Biochemist: The target is a surface antigen domain-containing protein from Burkholderiaceae: MTRHPLLRTTLLCAALLAPAAPAFAYLDTFIHGTVIGNMSQKESASLAQSVGKVLNDGTDGTMAPWTSPAQGKRKPIEGQLTPLRSKTDKGQSCRQLKMQLRRADQEDNWTGWFCKQSDGRWRSRKVADD

The starting nanobody, numbered sequentially like the target, is: EVQLVESGGGQVETGGSLRLSCQASGSTDTPWFSAWFRQRPGKEREFVATIDYDTGKTTYGSSVKGRFTISRDNAKSTVYLQMNSLKPEDTAVYYCYAFGEWGSSWGQGTQVTVSS

Structure prediction before any mutation:
Amino acid sequence: MTRHPLLRTTLLCAALLAPAAPAFAYLDTFIHGTVIGNMSQKESASLAQSVGKVLNDGTDGTMAPWTSPAQGKRKPIEGQLTPLRSKTDKGQSCRQLKMQLRRADQEDNWTGWFCKQSDGRWRSRKVADD
Amino acid sequence: EVQLVESGGGQVETGGSLRLSCQASGSTDTPWFSAWFRQRPGKEREFVATIDYDTGKTTYGSSVKGRFTISRDNAKSTVYLQMNSLKPEDTAVYYCYAFGEWGSSWGQGTQVTVSS
């Protein structure tokens, strides 16, 4: 019995062959939609308020937790809101935000840019390369 | 808060095409992103497509990739879903979605029925 493959190739190859995104790069702004698509209006409004607070007050690289408000028997949503980068674009303060949401075993991820308007509101828009 | 109205649903034969439209009104606020969801009979609501407002990048559910195209006309405040090569399993109520500083906005849904 000389053909037993040792752990050599199977373990090493499996660990190293998990590609991040072969040719598509869809995962950096991916939304599965299961969590967000099943939010109530109260839950989504609370999330939007927390996004605004993190954009105003959060520190780049620092995750801010969010938990959905209690609403009857609905299972809570746990969120992680992380500002990733900050820059000035077209004279506006702009921030890139990562949003991770989980309800039970379902998860959504989203990343996008926001720019602060003259009225203090944050709008999502294209941020130019510089 | 924006109001969303879908149109363009209907009945079509397998292999056919439909274009759904989602008109936004009631506010000049730009959503942070827009999407389409659908609910097939007896199933929970599922993701179909999204378009990021900041990059215009699109993402699709695996069952529709290559057949459906989401697009946006910002001047008309309208999001579209072009559905090609339709199959009976695409039969569902299709919902337009927007998320922004007000929270979620959902359309009322438009029925798409794909016959054999």

Structural biologist: All structures and outcomes here are computed predictions, untested by experiment.

Biochemist: Nanobody F33 packs against target I36 and W110, and nanobody S104 hydrogen-bonds to target Q41 and S44. Does F33W with S104T raise, lower or preserve binding?

Structural biologist: It lowers predicted binding sharply, leaving no reliable pose. Either larger side chain might crowd its site.

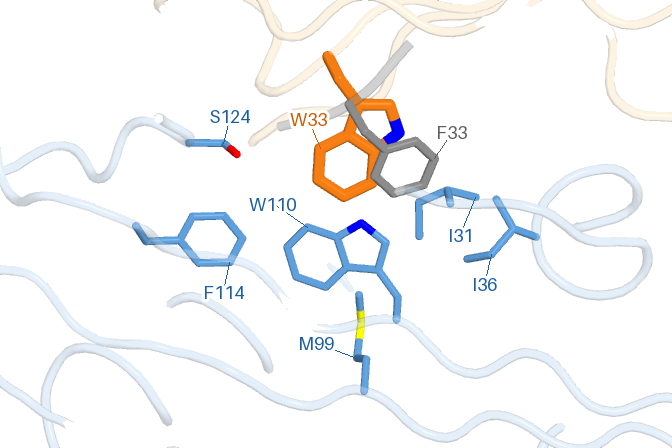
F33W near target I36 and W110, with the old side chain gray, the new one orange and target residues blue. Here and below, any dashes link polar atoms that lie close in one sampled model; the description keeps to bonds found in a majority of the models.

Biochemist: In CDR3, G100 grazes target A48, and E101 forms a salt bridge with target R121. Hypothetically, would G100L with E101L bind worse or better?

Structural biologist: Much worse, in the prediction, with no trustworthy placement. Losing the charge pair or glycine's flexibility could be responsible.

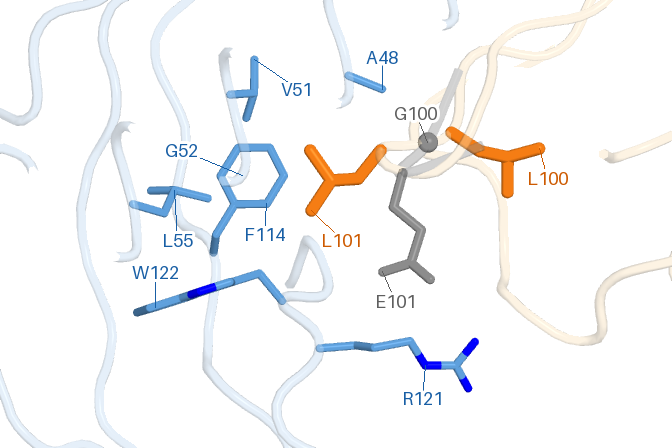
G100L and E101L near target A48 and R121.

Biochemist: Would T30P with S104T improve the binder? T30, in CDR1, only brushes target R123, while S104 bonds to target Q41 and S44.

Structural biologist: Probably not; it looks worse, and its pose is uncertain. S104T recurs, but proline might also distort the loop.

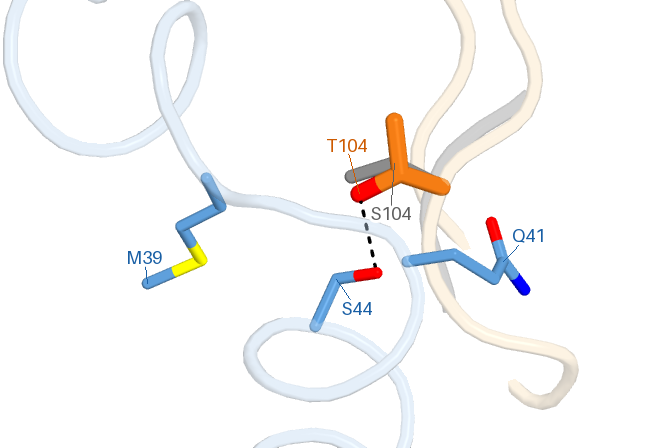
S104T near target M39, Q41 and S44.

Biochemist: Y53, in CDR2, lightly touches target S124, R125 and K126. Is Y53F likely to hurt the interaction?

Structural biologist: No, the predicted interaction stays about the same. The ring packs against target S124, so the hydroxyl seems dispensable. The starting design remains the running best.

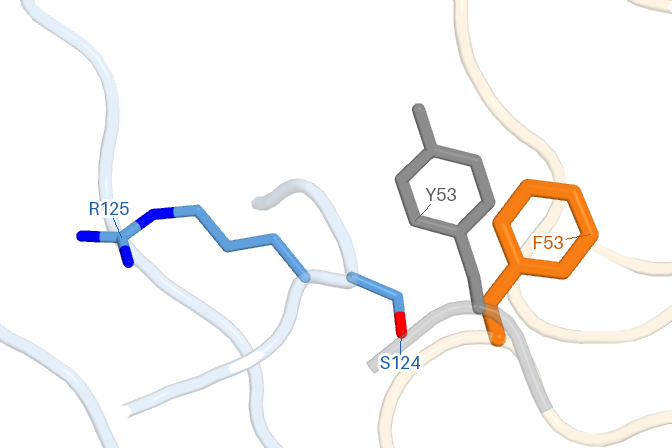
Y53F near target S124 and R125.

Biochemist: F33L with E101K alters the contacts with target I36 and W110 and with target R121, respectively. Would dropping this variant mean missing a better binder?

Structural biologist: No, drop it; predicted binding declines steeply, with no dependable pose. Lysine may repel target R121, though F33L could contribute.

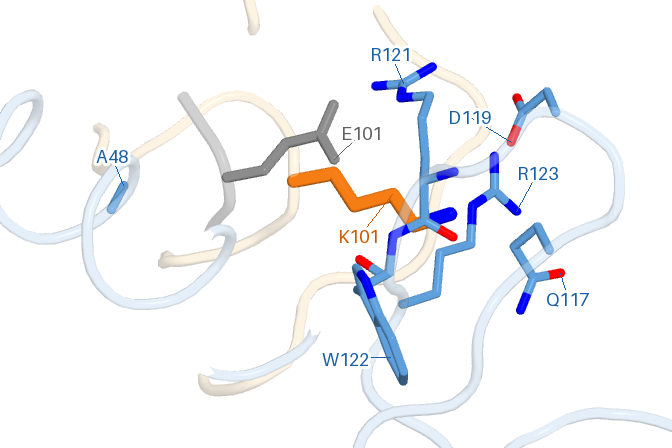
E101K overlaid on the earlier pose, near target D119, R121 and R123.

Biochemist: Y53R replaces the ring skimming target S124 to K126, and E101K again replaces the partner of target R121. Does the pair raise, lower or preserve binding?

Structural biologist: It greatly lowers computed binding, and no pose is convincing. Both mutations add positive charge beside basic target residues, a plausible mismatch.

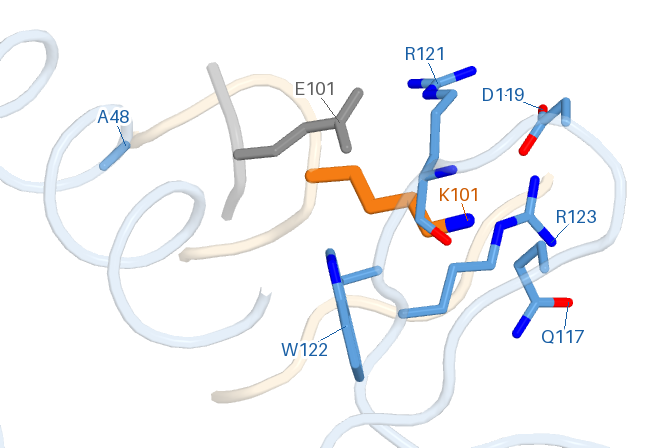
E101K overlaid on the earlier pose, near target R121 and R123.

Biochemist: W32, in CDR1, packs against target A48, V51, F114 and S124 and hydrogen-bonds to the target's W122 backbone. E101 pairs with target R121. Would W32F with E101D be worse or better?

Structural biologist: Far worse, as modelled, with placement unresolved. Phenylalanine lacks the indole's bulk and hydrogen-bond donor, and aspartate may not reach as far as glutamate.

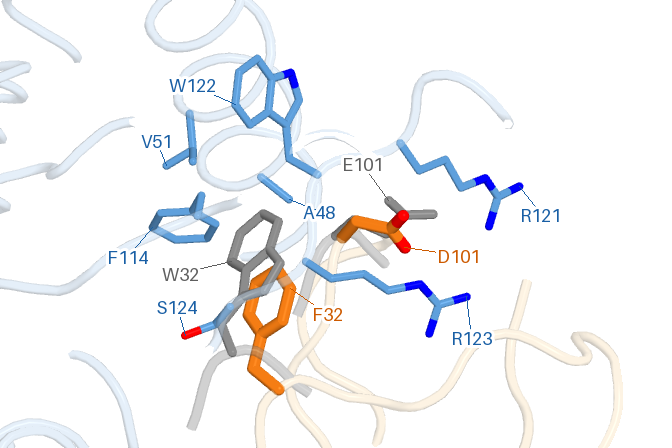
W32F and E101D near target V51, F114, R121 and W122.

Biochemist: Nanobody D29 also forms a salt bridge with target R121, and nanobody Y97 rests against target I36. Would D29N with Y97P make a better binder?

Structural biologist: Probably not; it looks much worse, with no credible pose. A charge pair disappears, and proline may disrupt the strand entering CDR3.

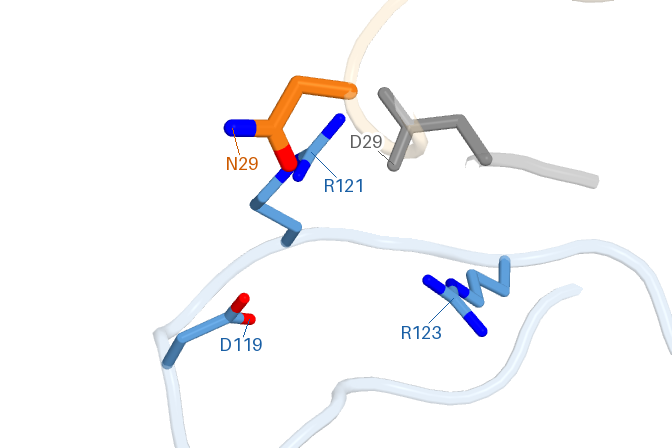
D29N overlaid on the earlier pose, near target R121 and R123.

Biochemist: Back to T30, beside target R123, and S104, bonded to target Q41 and S44. Is T30Q with S104W likely to hurt?

Structural biologist: Yes, the predicted harm is large, and the pose is unreliable. Tryptophan may be too bulky here, but the two effects can't be separated.

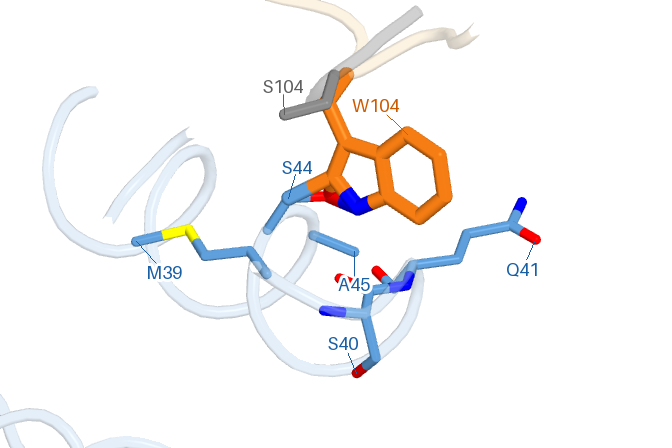
S104W near target M39, Q41 and S44.

Biochemist: F33 contacts target I36 and W110, and CDR2's D52 hydrogen-bonds to that same tryptophan. Would I miss a better binder by dropping F33I with D52N?

Structural biologist: Yes, keep it; it is predicted to bind better and becomes the running best. I33 retains the packing on target W110, and N52 bonds to the target's T111 backbone, although nanobody S104 loses its bond to target Q41. Asparagine's amide can donate to a backbone carbonyl, which may help, but neither mutation is isolated.

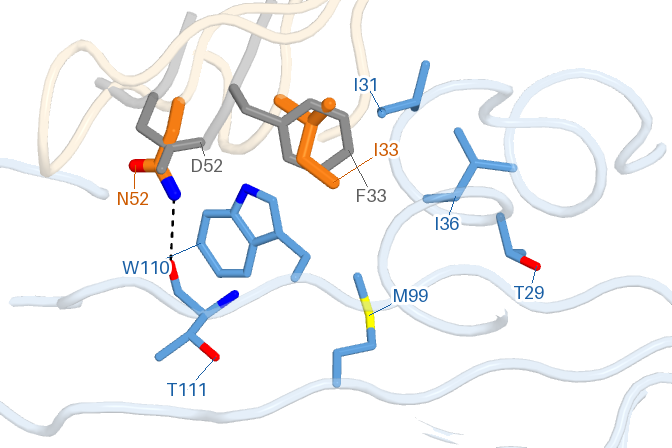
F33I and D52N near target I36, W110 and T111.

Biochemist: G56, in CDR2, has no stable contact with the target. Does adding G56D raise, lower or preserve binding?

Structural biologist: It raises predicted binding and joins the running best. D56 makes no lasting contact either, and nanobody T59 loses its packing against target F30, so the contacts don't explain the gain.

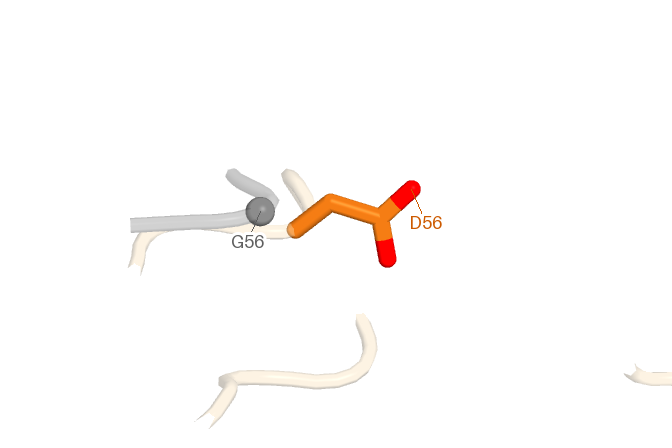
G56D, with no target residue close enough to draw.

Biochemist: Y53 now packs against target S124. Hypothetically, would Y53D be worse or better?

Structural biologist: Worse, by prediction. Aspartate only skims target S124, R125 and K126, though nanobody S104 regains its bond to target Q41. Since phenylalanine is tolerated, the ring's packing probably matters.

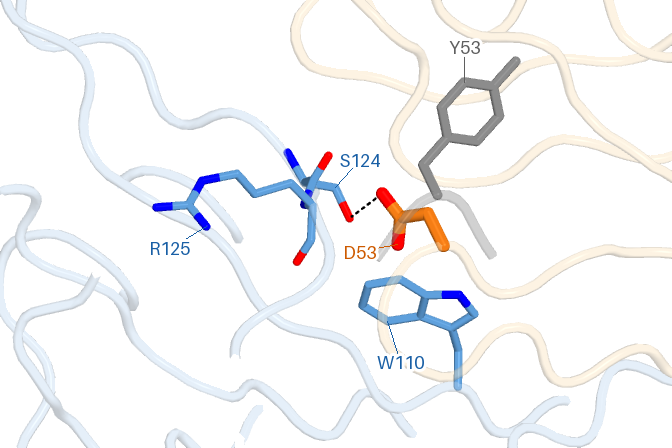
Y53D near target S124 and R125.

Biochemist: Would Y97V, replacing the ring against target I36, improve the binder?

Structural biologist: Probably not; it looks far worse. V97 makes no sustained contact, and the pose shifts. Nanobody D29 gains a salt bridge with target R123, but nanobody W32 loses its bond to target W122 and framework F37 leaves target G33. The long aromatic side chain seems to brace the whole arrangement.

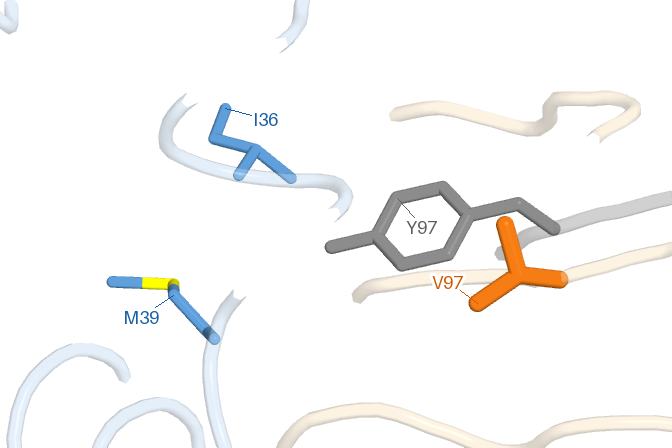
Y97V near target I36 and M39.

Biochemist: T55, in CDR2, makes no regular target contact, while S104 bonds to target S44 through both backbone and side chain. Is T55S with S104Q likely to hurt?

Structural biologist: No, it should help greatly, and it becomes the running best. Q104 keeps the backbone bond to target S44, packs against target M39 and S44, and hydrogen-bonds to the M39 backbone. S55 still makes no firm contact, and E101 loses its salt bridge with target R121. Glutamine's reach is a plausible explanation, though T55S may contribute.

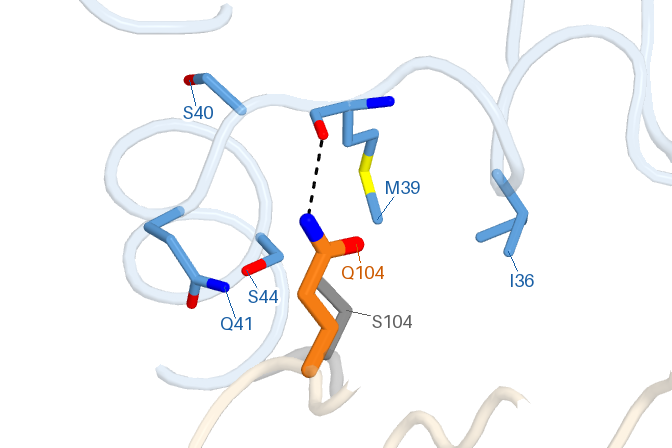
S104Q near target M39 and S44.

Biochemist: I'm tempted to drop T30S with Y53E, which changes the light touch on target R123 and the packing on target S124. Would I miss a better binder?

Structural biologist: No, drop it; predicted binding falls a long way. In a different pose, S30 has no steady partner, and E53 packs and forms a salt bridge with target K126. That charge pair apparently can't offset what the two mutations cost.

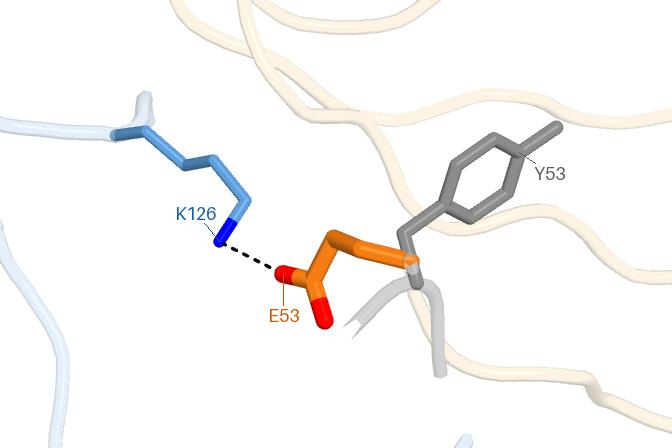
Y53E near target K126, with the earlier binder overlaid on the variant's pose.

Biochemist: E101 still packs against target R121, and CDR3's G103 grazes target S44, A45 and A48. Does E101D with G103Y raise, lower or preserve binding?

Structural biologist: It lowers modelled binding severely, with no believable pose. Tyrosine may not fit against the target's helix, and aspartate could lose the packing.

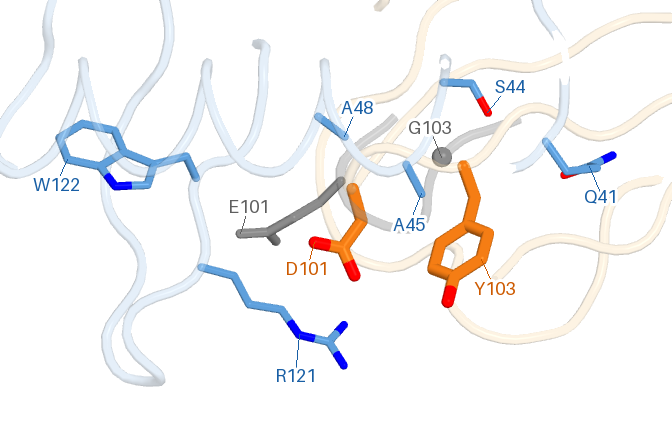
E101D and G103Y overlaid on the earlier pose, near target S44, A48 and R121.

Biochemist: Y53 lies against target S124, and CDR3's F99 against target M39, S44, L47 and A48. Would Y53L with F99H be worse or better?

Structural biologist: Much worse, computationally, and the placement is doubtful. Polar histidine may suit that largely hydrophobic patch poorly, while Y53L also removes a ring.

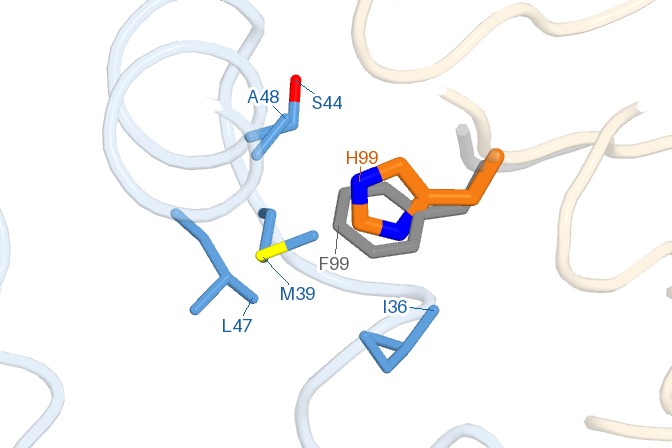
F99H overlaid on the earlier pose, near target M39, L47 and A48.

Biochemist: Q104 packs and hydrogen-bonds with target M39 and S44. Would Q104T make the binder better?

Structural biologist: Probably not; it looks far worse, with no secure pose. Short, branched threonine presumably can't reach the target's M39 backbone and may crowd the site. That fits the earlier S104T variants, and the tryptophan variant suggests that size alone isn't the answer.

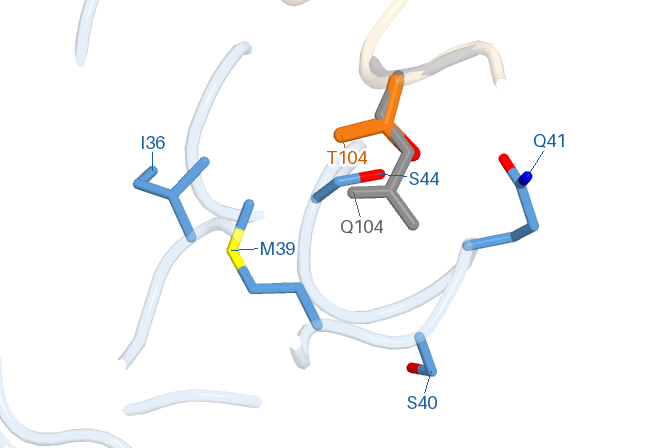
Q104T overlaid on the earlier pose, near target M39 and S44.

Biochemist: Which design is best overall?

Structural biologist: The one carrying F33I, D52N, T55S, G56D and S104Q. It has a confidently modelled interface and is predicted to bind far better than the start: EVQLVESGGGQVETGGSLRLSCQASGSTDTPWISAWFRQRPGKEREFVATINYDSDKTTYGSSVKGRFTISRDNAKSTVYLQMNSLKPEDTAVYYCYAFGEWGQSWGQGTQVTVSS

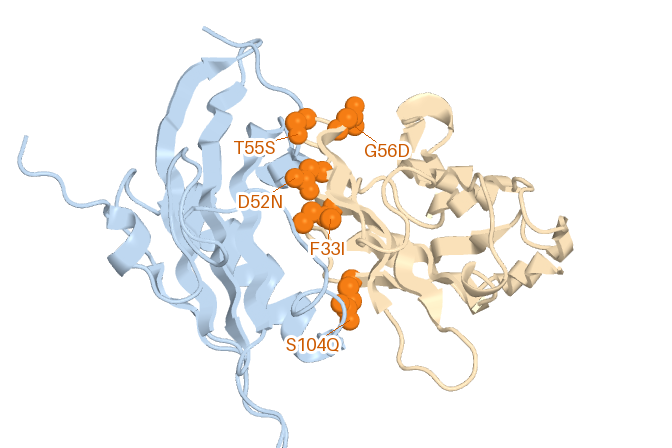
The final complex, with the target pale blue, the binder pale orange and the mutated side chains as orange spheres.

Biochemist: What does this target want from a binder?

Structural biologist: The predictions favor aromatic packing supported by hydrogen bonds to the target's backbone. Nanobody W32 covers target A48, V51 and F114, F99 lies along the helix around target L47, and Y97 braces against target I36. Nanobody position 53 prefers tyrosine or phenylalanine beside target S124. Framework F37, F47 and W106, never varied, cover target H32, G33 and G37.

Among polar contacts, the predictions favor glutamine at nanobody position 104, reaching target M39, and retain D54, which bonds to the target backbone at W113, S124 and K126. Nanobody I33 and N52 work as a pair at target W110, acidic D29 and E101 face target R121, and D56 helps for reasons unknown.

The clearest mutations to avoid are threonine at 104, valine at 97 and aspartate at 53. Positive charge facing the target's arginines, prolines at 30 or 97, and bulk in place of CDR3's glycines also look unfavorable, though that evidence comes only from paired mutations.